Interviewer: The target is probable cyclic pyranopterin monophosphate synthase, from Euryarchaeota.

Target sequence: MKLTHVDEKGVKMVEVGHKDVVFRKAIAKGKIRLKPETIKLIQEGKTKKGNVLAAAQIAGILAVKRTWEIIPLCHPIPLTGVDISFEFGEDYIEATCEVRAYYKTGVEMEALTGVSVALLTIWDMVKAVEKDEKGQYPVTRIYDIRVVEKIKGNYL

Starting minibinder: MSKNLTIEEAVEAQMELAEGILKLAGKEMDPEIRAAALKLFTASAKGKKLEEFSKDEQDELRAAARFAANRVFPDNPGLANDLYKALMNLLK

Designer: Every structure and outcome here is computed, so the verdicts reflect predictions rather than measured affinities.

Interviewer: The first step changes binder Ala86 to Leu. What happens?

Designer: Ala86, in helix 4, lightly brushes target Ala54, Gln57, Ile58 and Ile61. The variant is predicted to bind worse. The model cannot place it reliably, but leucine may be too large for that space.

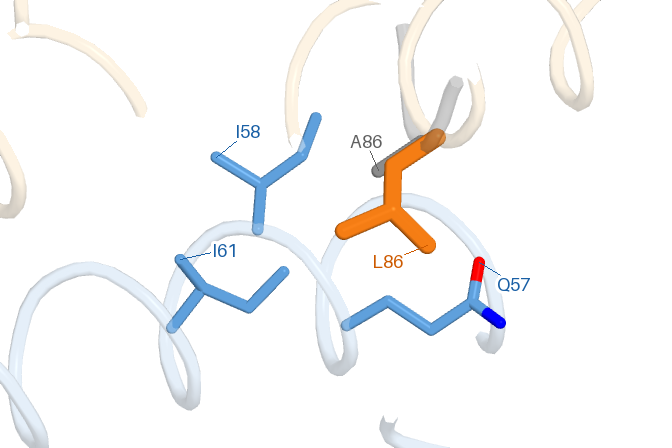
Binder Ala86 to Leu near target Gln57, Ile58 and Ile61, with the old side chain gray, the new one orange and target residues blue. These views use one predicted model apiece and draw its polar contacts as dashes; the text follows the consensus of the predictions, so the two can differ.

Interviewer: What about binder Asn89 to Arg?

Designer: Asn89, also in helix 4, hydrogen-bonds to target Gln57. Arginine comes out behind in the prediction, with no dependable structure. A long, charged side chain may be a poor partner where a short amide fits.

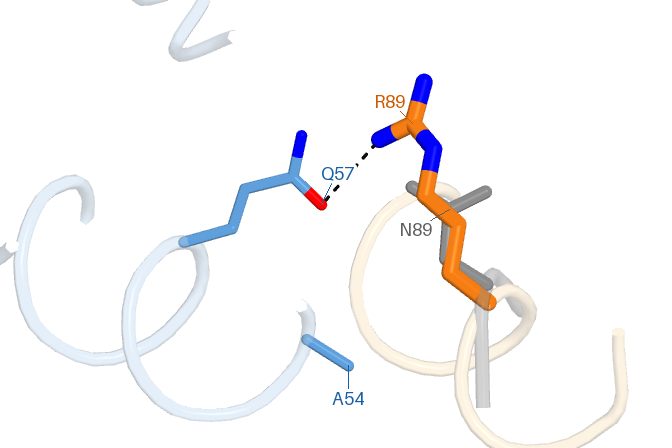
Binder Asn89 to Arg, with target Ala54 and Gln57.

Interviewer: And binder Ile21 to Tyr with Asp82 to Leu?

Designer: Ile21, in helix 1, rests against target Ala59 and Leu62. Asp82, in helix 4, touches target Val82 and hydrogen-bonds to its backbone. The pair is less likely to bind, by the model, and its placement is uncertain. Tyrosine may crowd the surface, while leucine's side chain cannot hydrogen-bond; either could matter.

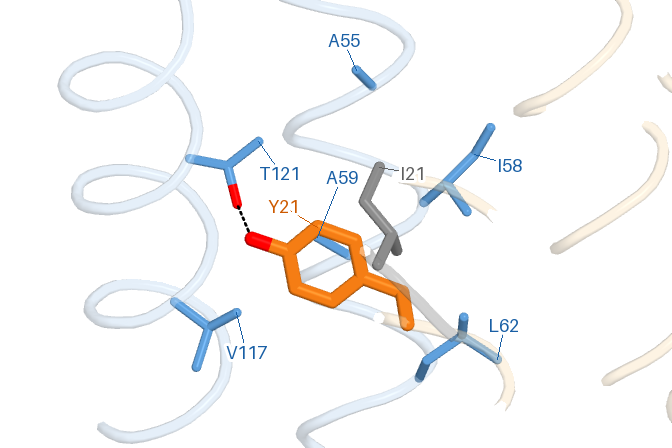
Binder Ile21 to Tyr, with target Ala55, Ile58, Ala59, Leu62, Val117 and Thr121.

Interviewer: How about binder Ile21 to Asp with Ala86 to Ile?

Designer: Both original residues face the target helix carrying Ile58 and Leu62. Predicted binding is worse, and no clear arrangement emerges. Charge against a nonpolar patch and extra bulk at position 86 are both plausible costs.

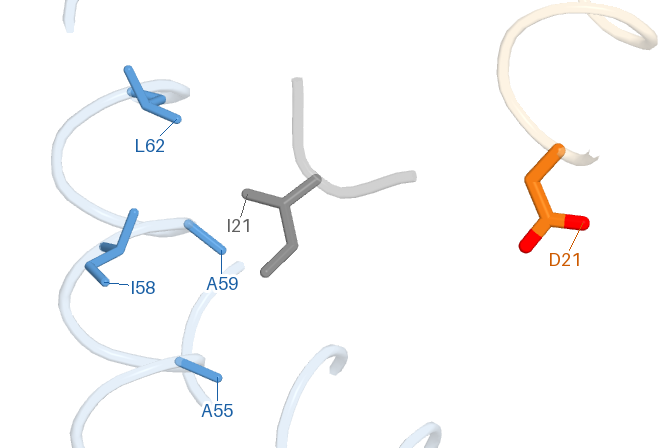
Binder Ile21 to Asp, laid onto the parent's pose, with target Ala55, Ile58, Ala59 and Leu62.

Interviewer: What do binder Asn4 to Gln and Asp82 to Val do?

Designer: Asn4, in a loop, grazes target Lys48, and Asp82 bonds to the backbone of target Val82. This variant falls behind in the prediction, so the starting design remains the parent. There is no trustworthy pose, though losing aspartate's hydrogen bond is again a possible cause.

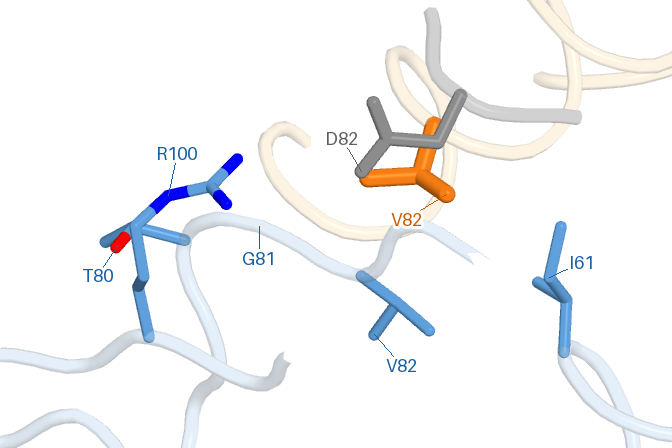
Binder Asp82 to Val, with target Ile61, Thr80, Gly81, Val82 and Arg100.

Interviewer: And binder Ile21 to Met alone?

Designer: Isoleucine touches target Ala59 and Leu62. With methionine the design is predicted to bind better, and it becomes the parent. Met21 keeps those contacts and also reaches target Ala55 and Ile58. Its flexible, unbranched chain probably follows this nonpolar surface more closely.

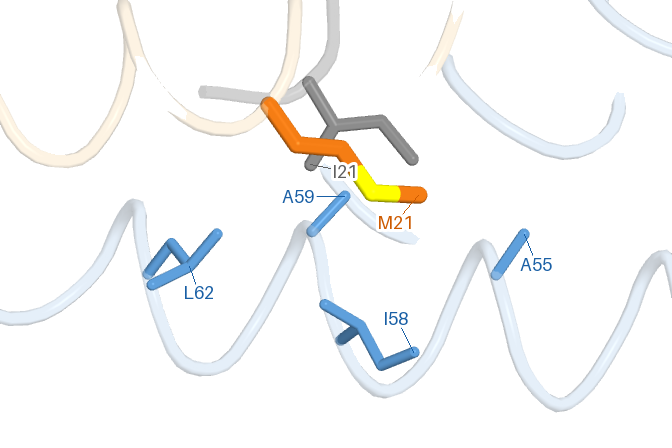
Binder Ile21 to Met, with target Ala55, Ile58, Ala59 and Leu62.

Interviewer: Next come binder Asn76 to Glu and Asn89 to Asp. How do they fare?

Designer: Asn76, in a loop, hydrogen-bonds to the backbone of target Leu79, and Asn89 to target Gln57. The variant comes out far ahead in the prediction, and both substitutions carry forward.

Glu76 keeps the backbone bond, lies against target Lys65 and forms a salt bridge with it. Asp89 loses Gln57 but makes a backbone hydrogen bond with target Asn51. Binder Leu79 also meets Lys65, while binder Leu17 and Leu83 leave target Met125 and Ile58, respectively. The new charge pair is a likely contributor, though this step does not isolate it.

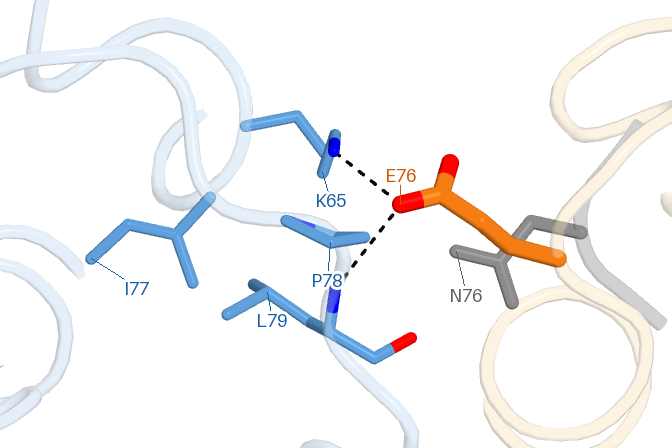
Binder Asn76 to Glu, with target Lys65, Ile77, Pro78 and Leu79.

Interviewer: What about binder Ala10 to Arg with Asp89 to Asn?

Designer: Ala10, in helix 1, has no lasting contact with the target, and Asp89 has its backbone bond to target Asn51. This design is more likely to bind, by the model, and is the new parent. Asn89 keeps that bond and regains target Gln57, while Arg10 finds no consistent partner. The amide may suit this spot better than the acid, but arginine could contribute indirectly.

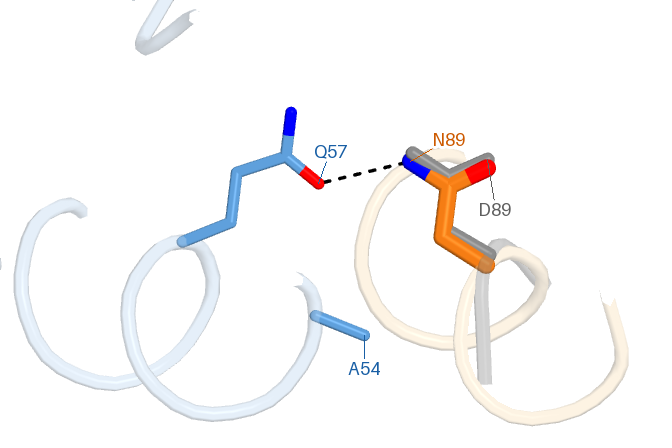
Binder Asp89 to Asn, with target Ala54 and Gln57.

Interviewer: And binder Gln14 to Tyr?

Designer: Gln14, in helix 1, hydrogen-bonds to the backbone of target Lys49. The variant is predicted to bind far worse. Yet Tyr14 bonds to the backbones of target Lys49 and Asn51 and leans on Lys49 and Gly50. Elsewhere some contacts form, but binder Leu24 loses target Ala59, binder Phe73 loses target Ile61, and binder Glu76 loses its backbone bond. The ring may gain local contacts at the expense of the wider fit.

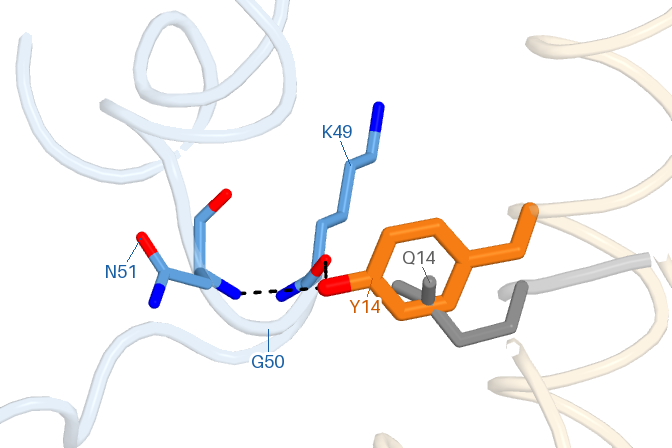
Binder Gln14 to Tyr, with target Lys49, Gly50 and Asn51.

Interviewer: What follows from binder Leu24 to Glu with Glu76 to Asn?

Designer: Leu24, in helix 1, covers target Ala59 and Leu62 and has a backbone hydrogen bond with Arg66. Glu76 pairs with target Lys65. The prediction puts this variant far behind. Glu24 gains a salt bridge to Arg66 but gives up the nonpolar contacts, and Asn76 retains only the bond to target Leu79. The new bridge apparently cannot repay the combined losses.

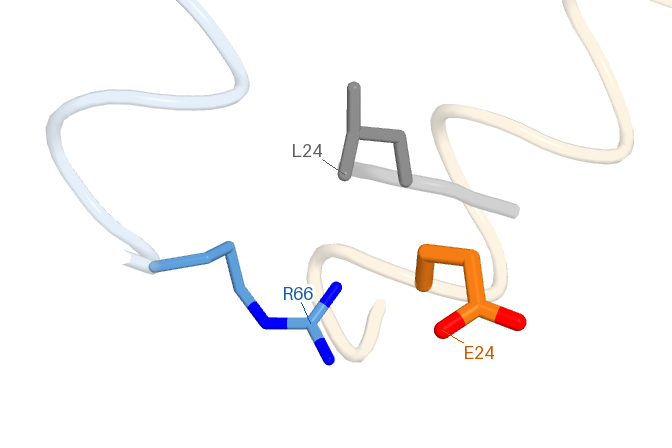
Binder Leu24 to Glu beside target Arg66, with the parent laid onto the new pose.

Interviewer: How about binder Asp82 to Asn and Leu83 to Pro?

Designer: Asp82 bonds to target Val82, and its neighbour Leu83 sits against target Ile61 and Leu62. By the model, binding is far less likely, and the complex has no reliable geometry. Proline may disrupt helix 4, although the asparagine's share is unknown.

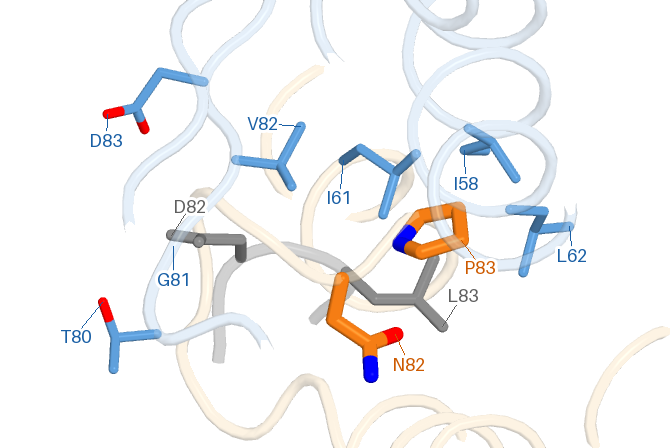
Binder Asp82 to Asn and Leu83 to Pro, laid onto the parent's pose, with target residues including Ile61, Leu62 and Val82.

Interviewer: And binder Phe73 to Glu with Leu90 to Ile?

Designer: Phe73, in a loop, lies across target Ile61, Leu62 and Lys65. Leu90, in helix 4, touches target Ala54 and Ile58. Predicted binding is much worse. Glu73 trades the ring's packing for a salt bridge with Lys65, Ile90 keeps only Ile58, and binder Met21 loses target Ala59 and Leu62. Reduced nonpolar coverage probably matters, but neither substitution can be blamed alone.

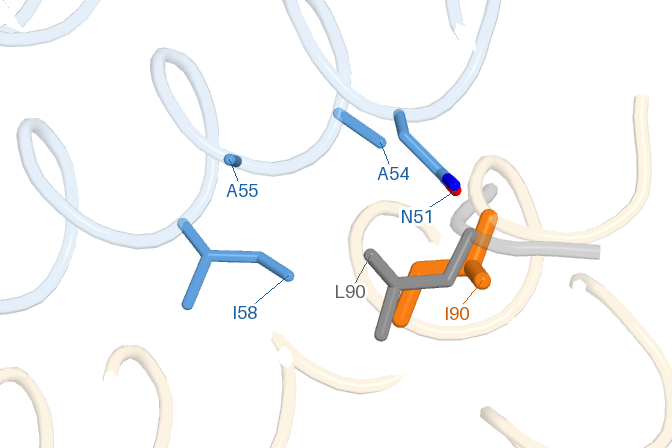
Binder Leu90 to Ile, with target Asn51, Ala54, Ala55 and Ile58.

Interviewer: What does binder Ser2 to Thr do?

Designer: Ser2 sits in a loop with no persistent target contact. The variant comes out about level in the prediction, so the parent stays. Threonine finds no partner either, which probably explains the indifference.

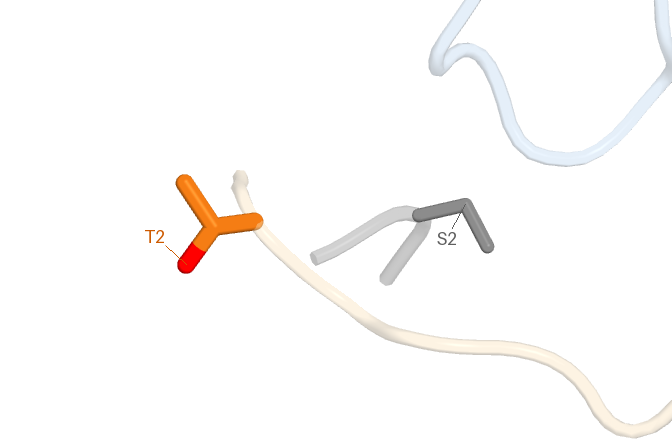
Binder Ser2 to Thr, with the parent laid onto the new pose and no target residue near enough to draw.

Interviewer: And binder Ser2 to Glu with Asp82 to Glu?

Designer: Ser2 is unengaged, while Asp82 touches target Val82 and bonds to its backbone. The pair is predicted to bind about as well as the parent and is not kept. Glu2 remains free. Glu82 still touches Val82, but loses the hydrogen bond and approaches the like charge of target Asp83. The contacts do not explain this tolerance, which suggests the bond is dispensable here.

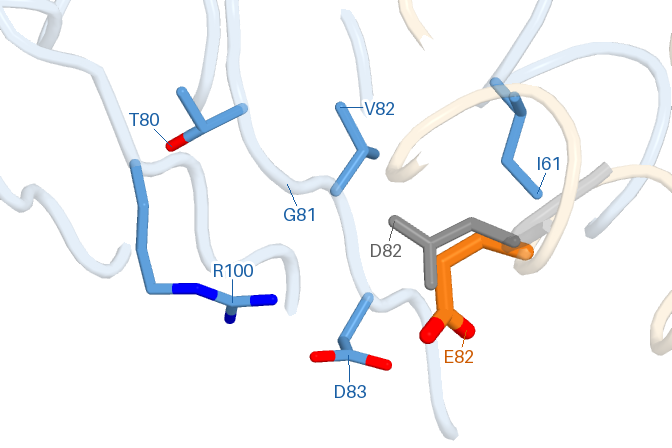
Binder Asp82 to Glu, with target Ile61, Thr80, Gly81, Val82, Asp83 and Arg100.

Interviewer: What about binder Met1 to Glu with Leu87 to Val?

Designer: Met1, in a loop, has no stable target contact, and Leu87, in helix 4, meets target Ile58. This variant lands far behind in the prediction. Glu1 stays unengaged and Val87 still touches Ile58, but the binder shifts. Its Leu5, Gln14 and Met21 lose target Lys48, Lys49 and Ala55, respectively. Shorter, branched valine may reseat the helix, though an effect of Glu1 cannot be excluded.

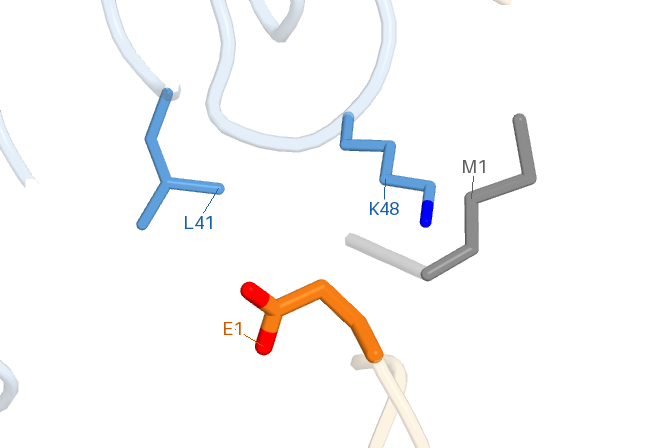
Binder Met1 to Glu, with target Leu41 and Lys48 and the parent laid onto the new pose.

Interviewer: Which design ranks highest overall?

Designer: The parent from step eight, predicted to bind far better than the start. It carries Ala10 to Arg, Ile21 to Met and Asn76 to Glu, with position 89 back at Asn.

Its sequence: MSKNLTIEERVEAQMELAEGMLKLAGKEMDPEIRAAALKLFTASAKGKKLEEFSKDEQDELRAAARFAANRVFPDEPGLANDLYKALMNLLK

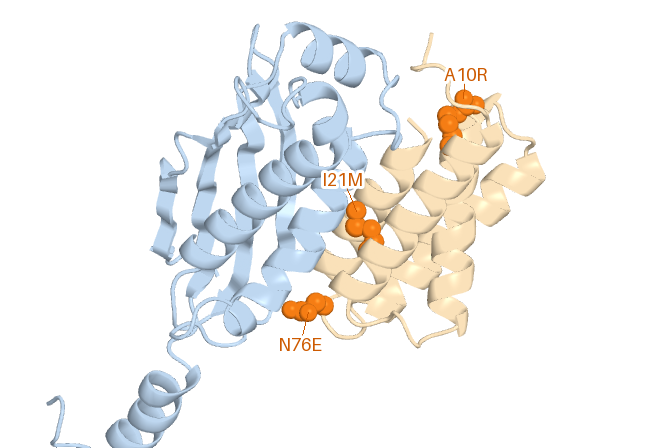
The whole final complex, with the target pale blue, the binder pale orange and side chains that differ from the start as orange spheres.

Interviewer: So what does this target want from a binder?

Designer: The predictions favor nonpolar coverage of the target helix from Ala54 to Leu62. The binder supplies flexible Met21, aromatic Phe73, small Ala86 and leucines at 24, 83, 87 and 90. Around that core, they favor binder Glu76 for target Lys65, Asn89 for target Gln57, Gln14 for the backbone of target Lys49, and Asp or Glu at 82 beside target Val82.

They disfavor extra bulk at binder position 86, tyrosine at 14 and arginine at 89. Less certainly, since the substitutions come in pairs, they disfavor acids at 21, 24 or 73, tyrosine at 21, nonpolar residues at 82, proline in helix 4, and valine at 87 or isoleucine at 90. A salt bridge appears most useful where it adds to the packing already present.